How do you grip a patch of protein that is greasy in the middle and charged around the edge? The helical face of glutaredoxin considered here offers leucine, valine and methionine, bordered by lysines and glutamates. A binder has to cover the oily part closely without burying a charge that has no partner.

The target is glutaredoxin: MFRIYGKEGCGSCQKLIMVMELLGKEYDYLILGDDFTEDEFEEKFPNKTLLPQVEYDGKYIGNGNETVQYLKEHRIF

The starting binder is a nanobody: QVQLQESGGGLVQAGGSLKLSCTASGLLPDYPIQGWFRQIARKKREFVASIRSGTSITNYLDSVKGRFIISRDDAKNTLYLQMNSLKPEDTAVYYCAAFDYSDESNFEPMQFYWGQGTQVTVSS

This is the structural model for those sequences.
């Protein structure tokens, strides 16, 4: 299960979501302000300033670009 | 530069069929994923179907499984969406999309290309 931490109006977040849908991957999309706070984000992802930030089965994968790179390296596409 | 052009939309009665086409110019044959999204009025754009280059692995929105069939003609560089058993809920603007990930781009590695859209209207 992918967990995607993003916000409303985040273009990179929407790109990653579209990639997950194109690949048939299940995901949860969490929105800053609705699903988590800035303080919770800082605690969970120290020193990370980019959105989105992504976990797979509770393990940190990276930001949006790093997640797609991870999928490519594992031959998901 | 990549250009995608949809065709085949129109007005059809419920239970009918349409076949959408998306012809690419400038698209490299090794683009790994192509697909269809749709925009229903006053809703967010939603994924409909995808096909992966080379392997022909397909994915579908659950509500269209068994009714829609995505396919590709590599010789014509054309993506198809056969839409059967159409329902009024399928009324939307349908967009063709292509996606590739560029290992060489540090700024914009996720590359999306979109067509202009074709209207499908299903009357009851």
């Amino acid at each position: 299960m992918f967990r995607i931490y993003g916000k409303e109006g985040c273009g990179s977040c929407q790109k990653l979501i579209m990639v997950m849908e194109l690949l048939g991957k299940e995901y949860d999309y969490l929105i800053l302000g609705d699903d988590f706070t800035e303080d919770e984000f800082e605690e969970k992802f120290p020193n990370k300033t980019l959105l989105p930030q992504v976990e797979y089965d509770g393990k940190y994968i990276g930001n949006g670009n790093e997640t797609v790179q991870y999928l490519k390296e594992h031959r998901i596409f | 530069q990549v250009q995608l052009q949809e065709s085949g939309g129109g007005l059809v009665q419920a239970g009918g069929s349409l076949k959408l086409s998306c012809t690419a110019s400038g698209l490299l044959p090794d683009y790994p994923i192509q697909g269809w999204f749709r925009q229903i009025a006053r809703k967010k754009r939603e994924f409909v179907a995808s096909i992966r280059s080379g392997t022909s692995i397909t994915n579908y929105l659950d509500s269209v499984k068994g009714r829609f069939i995505i396919s590709r003609d590599d010789a014509k560089n054309t993506l198809y969406l056969q839409m059967n058993s159409l329902k009024p809920e399928d009324t939307a603007v349908y967009y063709c999309a292509a996606f590739d990930y560029s290992d060489e781009s540090n700024f914009e590695p996720m590359q999306f290309y979109w067509g202009q859209g074709t209207q499908v209207t299903v009357s009851s």

All structures and binding effects here come from computation, and none is an experimental finding. Residues are numbered sequentially along each chain, without an antibody numbering scheme. Mutations are always in the nanobody, and each mutant is made from and compared with the current lead, the best design so far.

The first mutant is S50G/N59Y/D103L. In CDR2, Ser50 and Asn59 hydrogen-bond to the backbone of target Leu22, while Asp103 in CDR3 forms a salt bridge with target Lys72. Is it predicted to be stronger or weaker than the starting design?

Result: Weaker. Tyr59 rests on target Leu23 and Gly24, but Gly50 makes no steady contact and Leu103 only grazes Lys72. The new packing probably cannot repay the lost polar bonds.

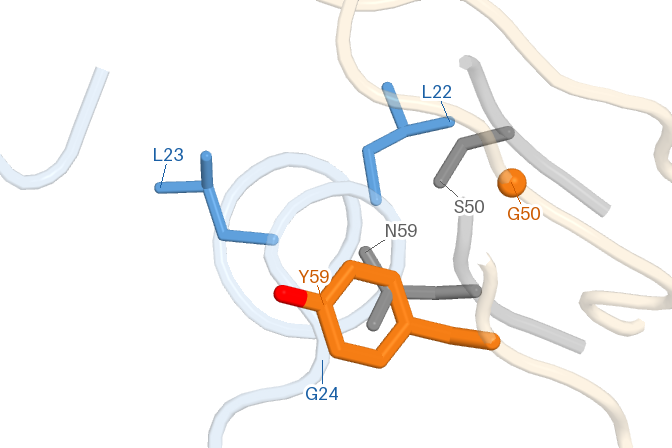
N59Y and S50G by target Leu22, Leu23 and Gly24, with old side chains gray, new ones orange and the target blue. Dashes in these pictures mark polar contacts in a single prediction; the description keeps to bonds found in a majority of the models.

F99L/Y101L/D103V reworks CDR3. Phe99 touches target Val19, Val68 and Phe77; Tyr101 touches Val68, Gln69, Lys72 and Phe77; Asp103 pairs with Lys72. Is this a stronger binder in the model?

Result: Yes, stronger, and it becomes the current lead. Leu99 meets target Val19 and Leu22, Leu101 meets Leu23 and Phe77, and Val103 bonds to Lys72 through its backbone. Smaller aliphatic side chains may let the loop settle better on the oily patch.

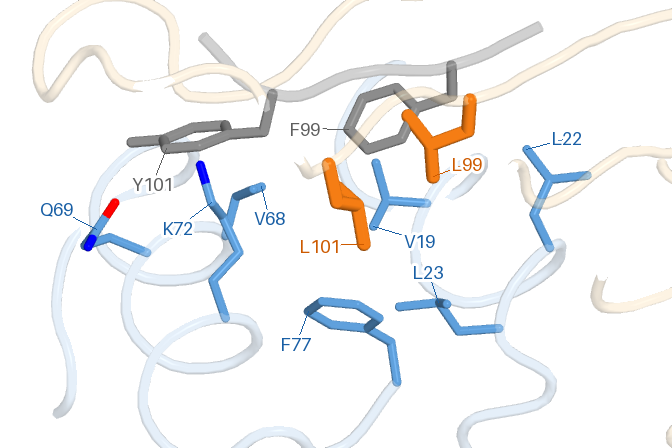
Y101L and F99L among target Val19, Leu22, Leu23, Val68 and Phe77.

In D30N/R52F/E108A, Asp30 starts with no steady contact. Arg52 bonds to the backbone of target Leu23 and touches Phe77, near the like charge of Lys25. Glu108 forms a salt bridge with target Lys15. Should the binder become stickier?

Result: No, it is predicted to be far less sticky. Phe52 lies against Leu23 and Phe77, but Asn30 and Ala108 hold nothing. The missing salt bridge and lost CDR3 backbone bonds may be responsible.

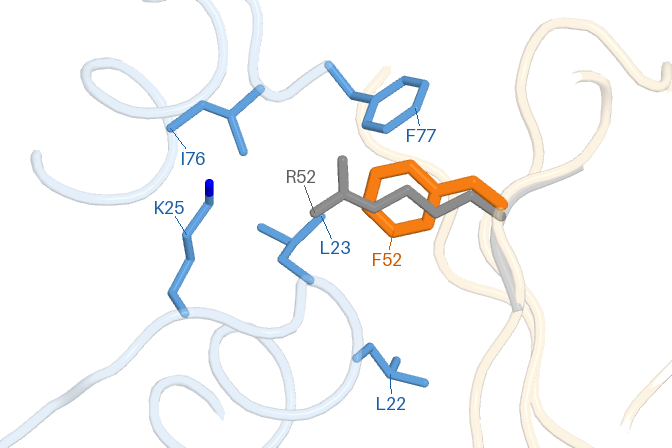
R52F near target Leu23, Lys25 and Phe77.

R52F/E108A/F112I repeats two of those mutations and changes Phe112, which covers target Lys15, Met18, Val19 and Leu22. Would you expect it to destabilise the complex?

Result: Yes, the model suggests so, though less severely than the last mutant. Ile112 keeps the three hydrophobic partners, but neither it nor Ala108 holds Lys15. Backbone bonds to target Lys72 and Asn65 also disappear, plausibly loosening CDR3.

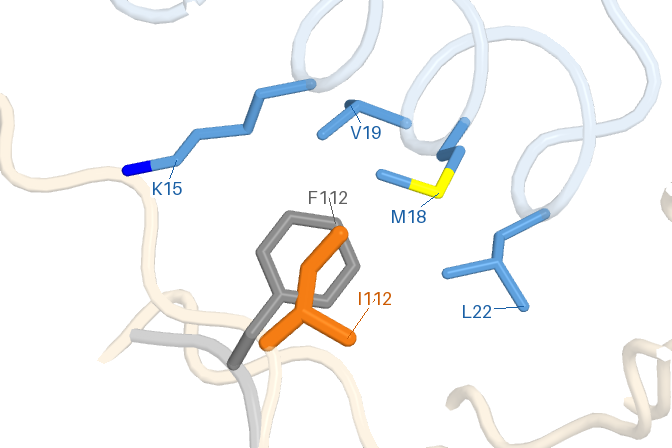
F112I against target Lys15, Met18, Val19 and Leu22.

R52H/E108A/P109Y changes the same arginine and glutamate, plus Pro109, which sits on target Asn65 and Val68 and makes a backbone bond to Lys72. Stronger or weaker?

Result: Much weaker, by prediction. His52 and Ala108 hardly reach the target, and Tyr109 has no steady contact. The binder's Phe107 finds target Lys15 and Leu16, suggesting that the loop rearranges without its rigid proline.

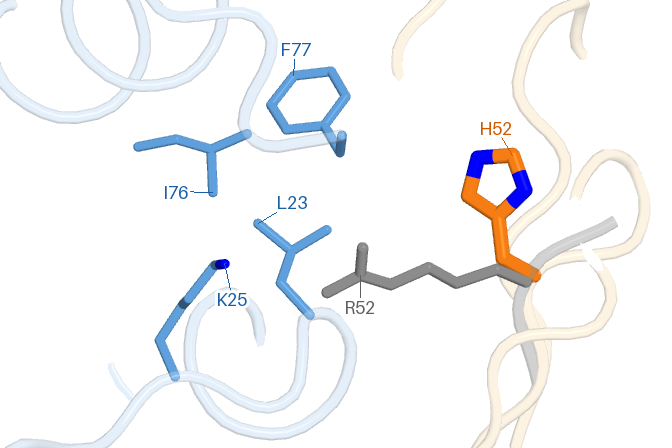
R52H near target Leu23, Lys25 and Phe77.

Next is R52Y/L101F/P109D. Alongside Arg52 and Pro109, it replaces Leu101, which touches target Leu23 and Phe77. Is it a stronger binder?

Result: No, its computed binding is far weaker. Tyr52 packs against Leu23 and Phe77, and Phe101 extends to target Val68 and Lys72, but Asp109 makes no lasting contact. A carboxylate is probably a poor substitute for a proline ring resting on valine.

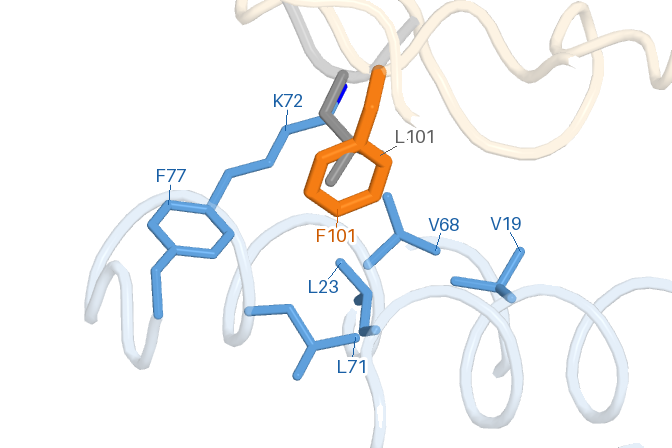
L101F among target Leu23, Val68, Lys72 and Phe77.

S50W/L101Y/F112T alters Ser50 on target Leu22, Leu101 on Leu23 and Phe77, and Phe112 over Met18 and its neighbours. Does that make the binder stickier?

Result: No, far less sticky in the model, which cannot place it reliably. There are no contacts to interpret, but tryptophan could crowd Leu22 and threonine would offer less hydrophobic cover.

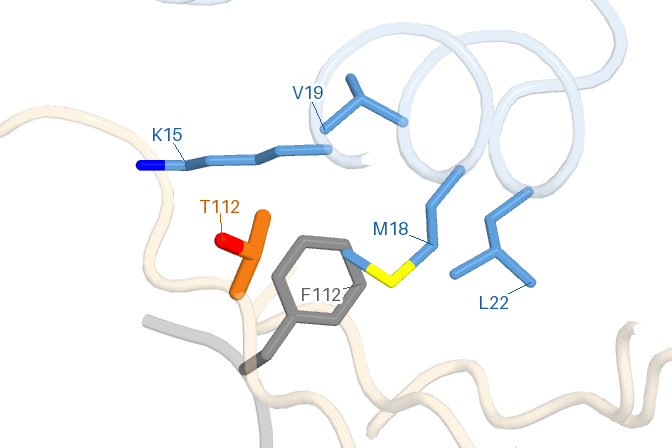
F112T with target Lys15, Met18, Val19 and Leu22.

Now consider I33K/G35N/S105T. In CDR1, Ile33 touches target Leu22 and Leu23, and Gly35 grazes Leu22. Ser105 in CDR3 brushes target Gln69. Would you expect a less stable complex?

Result: Yes, it is predicted to be much less stable, and no dependable pose emerges. Putting a charge and an amide against leucines may cost them their water without supplying a partner.

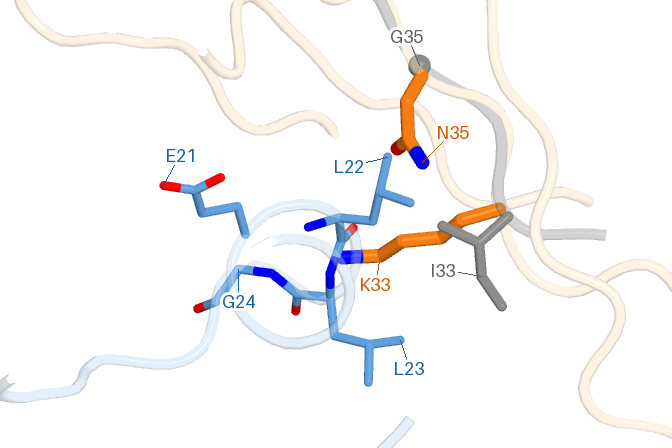
I33K and G35N laid onto the earlier pose, near target Leu22 and Leu23.

S50A/L99W/P109L changes Ser50, bonded to target Leu22; Leu99, on Val19 and Leu22; and Pro109, on Asn65 and Val68. Which way does predicted binding move?

Result: It becomes much weaker. Ala50 still touches Leu22 but has no hydroxyl to bond with. Trp99 exchanges Leu22 for Phe77, and Leu109 loses steady contact, hinting that proline supplies shape as well as grease.

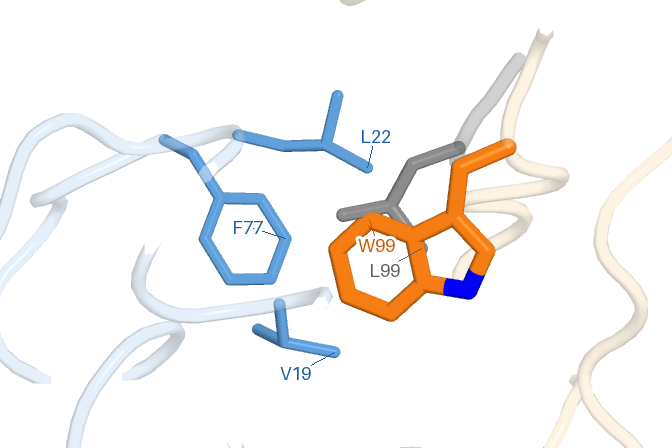
L99W near target Val19, Leu22 and Phe77.

R52H/L99Y/P109D revisits Arg52 by target Leu23 and Phe77, Leu99 by Val19 and Leu22, and Pro109 by Asn65 and Val68. Is this mutant stronger?

Result: No, it is modelled as far weaker. His52 retains only Phe77, Tyr99 only Val19, and Asp109 nothing. The binder's Met110 also leaves target Lys15 and Val19, so CDR3 appears to fit less closely.

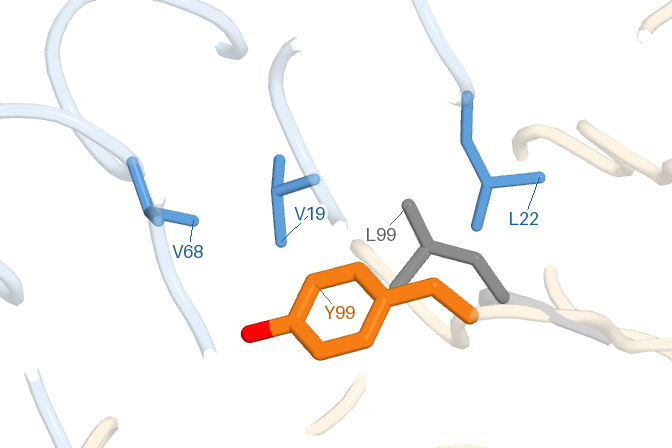
L99Y near target Val19, Leu22 and Val68.

P32R/R52F/F112I changes Pro32, which has no steady contact, Arg52 beside target Lys25, and Phe112 over the Met18 patch. Is it expected to be stickier?

Result: Yes, stickier, and it is the new current lead. Phe52 covers target Leu23 and Phe77 without repelling Lys25, Ile112 holds Met18, Val19 and Leu22, and Arg32 makes no steady contact. The weaker R52F/E108A/F112I shares two mutations, so keeping Glu108, adding Arg32 or both must account for the difference.

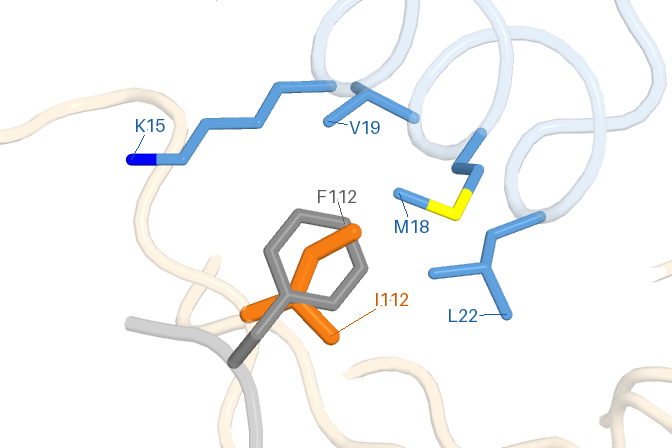
F112I beside target Lys15, Met18, Val19 and Leu22.

Y31F/S102Y/E108A changes three light contacts in this lead: Tyr31 with target Arg75 and Phe77, Ser102 with Lys72, and Glu108, now just brushing Asn65. Would you expect destabilisation?

Result: Yes, the predicted loss is large. Phe31 gains packing on Lys72 and Phe77, while Tyr102 holds nothing. The binder's unmutated Pro109 leaves target Asn65 and Val68, so the cost may be indirect, through loop shape.

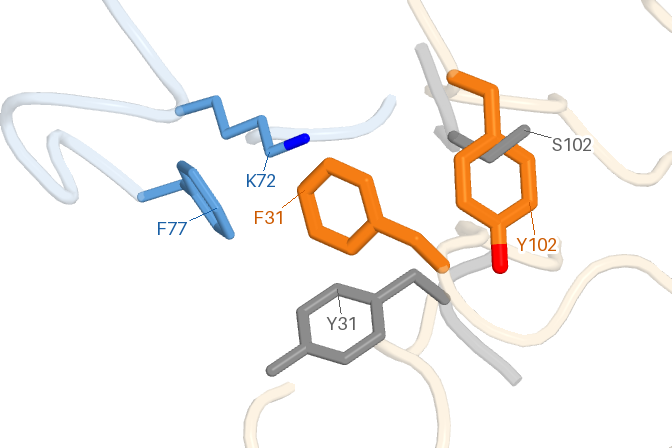
Y31F and S102Y near target Lys72 and Phe77, with the old binder laid onto the new pose.

Y31R/I33L/L101V changes Tyr31 at the edge by target Arg75, Ile33 on Leu22 and Leu23, and Leu101 on Phe77. Stronger or weaker than the current lead?

Result: Much weaker in the model, and the pose shifts. Leu33 and Val101 keep those partners, but Arg31 lands near target Lys72. Repulsion between the two positive charges is a plausible contributor.

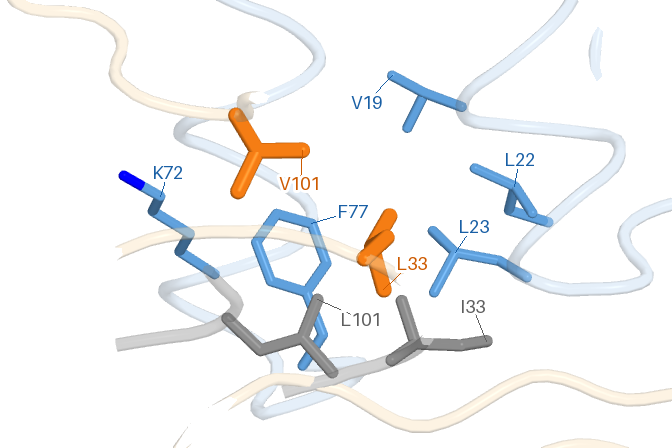
I33L and L101V near target Leu22, Leu23 and Phe77.

In Q34Y/F52L/S102W, Gln34 and Ser102 start out skimming target Leu22 and Lys72, respectively, while Phe52 covers Leu23 and Phe77. Is binding predicted to strengthen?

Result: No, it weakens greatly. The new rings add no real contact, Leu52 loses Leu23, and the binder's Val103 lets go of target Lys72 and Glu73. The extra bulk seems to disturb more than it fills.

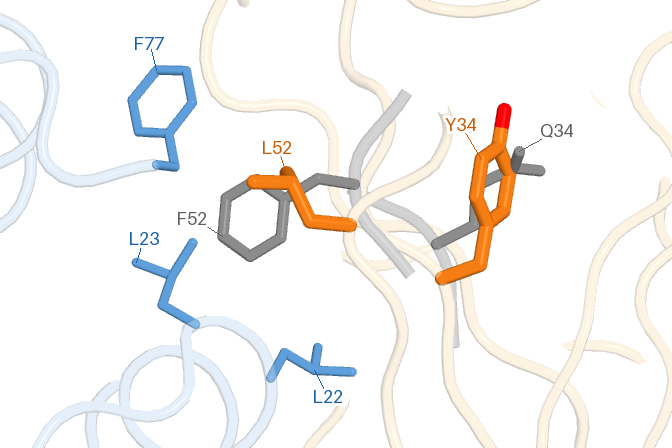
F52L and Q34Y near target Leu22, Leu23 and Phe77.

Y31D/I33V/S53V changes Tyr31, glancing off target Arg75 and Phe77; Ile33, on Leu22 and Leu23; and Ser53, which has no steady contact. Is the binder stickier?

Result: Yes, it is predicted to be stickier and becomes the current lead. Asp31 forms a salt bridge with Arg75, Val33 keeps Leu22, and Val53 stays out of the interface. The binder's Leu99 picks up Leu23, and Leu101 gains a backbone bond to Arg75. Charge pairing is an attractive explanation, though no mutant isolates it.

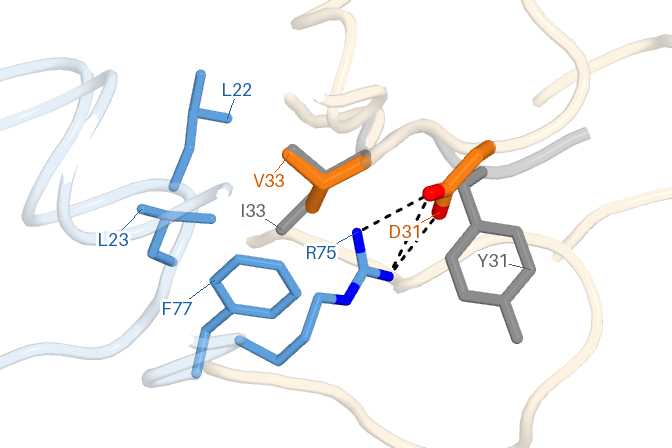
I33V and Y31D by target Leu22, Leu23, Arg75 and Phe77.

L101K/E108I/P109T replaces Leu101 on target Phe77 and Arg75, Glu108, again paired with Lys15, and Pro109 on Asn65 and Val68. Would you expect the complex to lose stability?

Result: Yes, a great deal, according to the model. Lys101 still touches Phe77, but Thr109 loses steady contact and the salt bridges from both Glu108 and Asp31 vanish. Another positive charge probably suits this basic rim poorly.

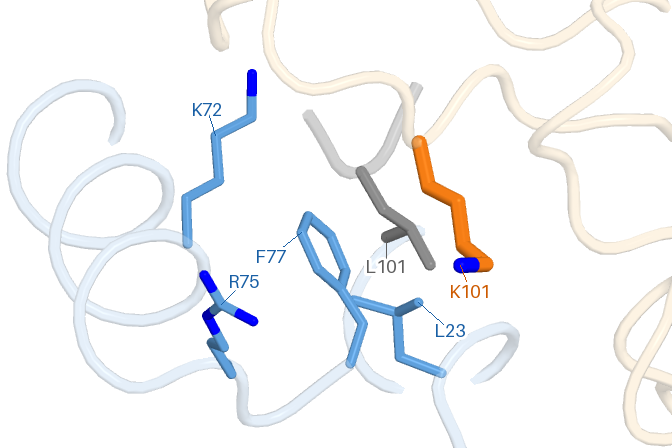
L101K near target Lys72, Arg75 and Phe77.

G35W/S50I/S102Q enlarges Gly35, which skims target Leu22; Ser50, bonded to that leucine's backbone; and Ser102, which brushes Lys72. Stronger or weaker?

Result: Far weaker by prediction, with no trustworthy pose. There may simply be no room for large side chains around Leu22, and isoleucine cannot replace serine's hydrogen bond.

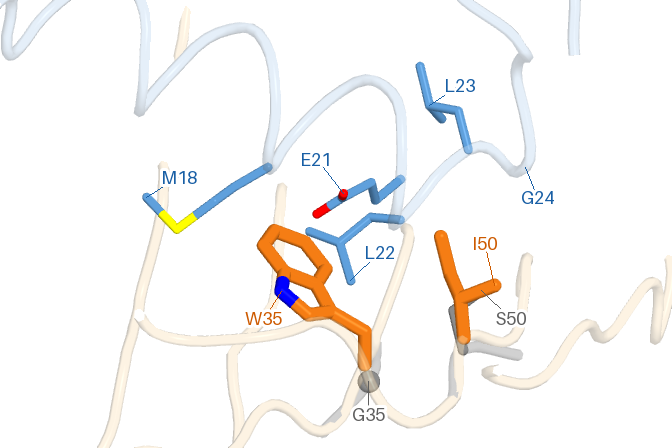
S50I and G35W laid onto the earlier pose, near target Glu21, Leu22 and Leu23.

V103D/E108A/M110V changes Val103 on target Lys72 and Glu73, Glu108 on Lys15, and Met110, which spans Lys15, Leu16, Gly64, Asn65 and Val68. Is this a stronger binder?

Result: No, it is computed to be much weaker and adopts a different pose. Asp103 and Ala108 make no steady contact, and Val110 touches only target Lys15 and Met18. Valine is probably too short to bridge the helices as methionine does.

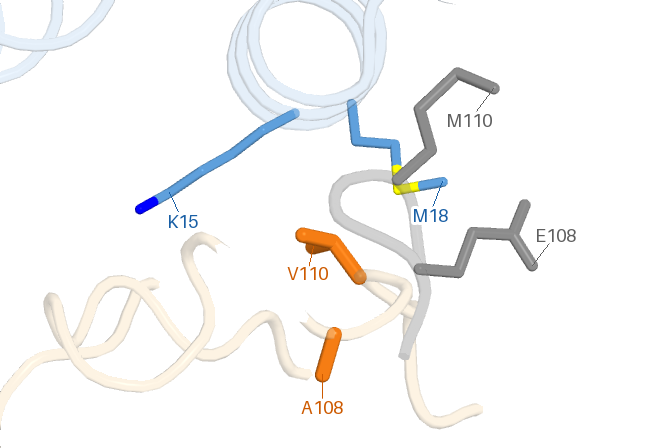
M110V and E108A near target Lys15 and Met18, with the old binder laid onto the new pose.

The best design overall carries F99L/Y101L/D103V, P32R/R52F/F112I and Y31D/I33V/S53V. It is predicted to bind far better than the starting nanobody, with a confidently modelled interface.

Its sequence is: QVQLQESGGGLVQAGGSLKLSCTASGLLPDDRVQGWFRQIARKKREFVASIFVGTSITNYLDSVKGRFIISRDDAKNTLYLQMNSLKPEDTAVYYCAALDLSVESNFEPMQIYWGQGTQVTVSS

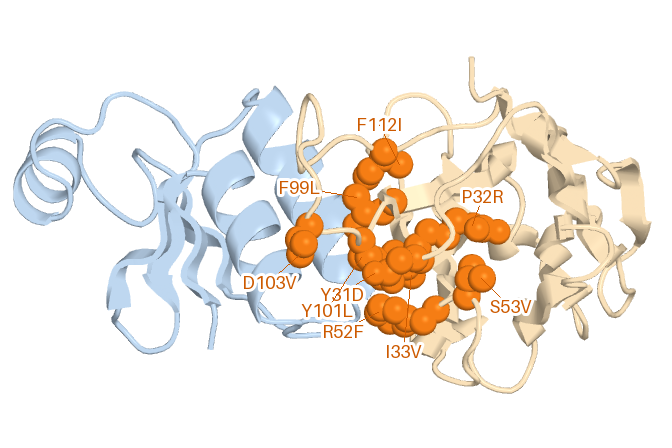
The final complex, with the target pale blue, the binder pale orange and side chains that differ from the start as orange spheres.

So what does this glutaredoxin want? Mutations came in threes, so advice on any one position is an inference. The predictions favor close hydrophobic cover over target Met18, Val19, Leu22, Leu23 and Phe77. The binder supplies it with aliphatic Val33, Leu99, Leu101 and Ile112, aromatic Phe52, and the framework's Phe37, Phe47 and Trp114, which were never varied. Pro109 and the long Met110 cover target Asn65 and Val68, while Val103 rests on Lys72 and Glu73.

For polar contacts, the predictions favor acidic Asp31 and Glu108 opposite target Arg75 and Lys15, a small Ser50 bonded to the backbone of Leu22, and CDR3 backbone bonds to Lys72. They argue against bulk at binder positions 35, 50 and 102, aromatic rings at 99 and 101, positive charge at 31, 33 and 101, and giving up Glu108 or Pro109.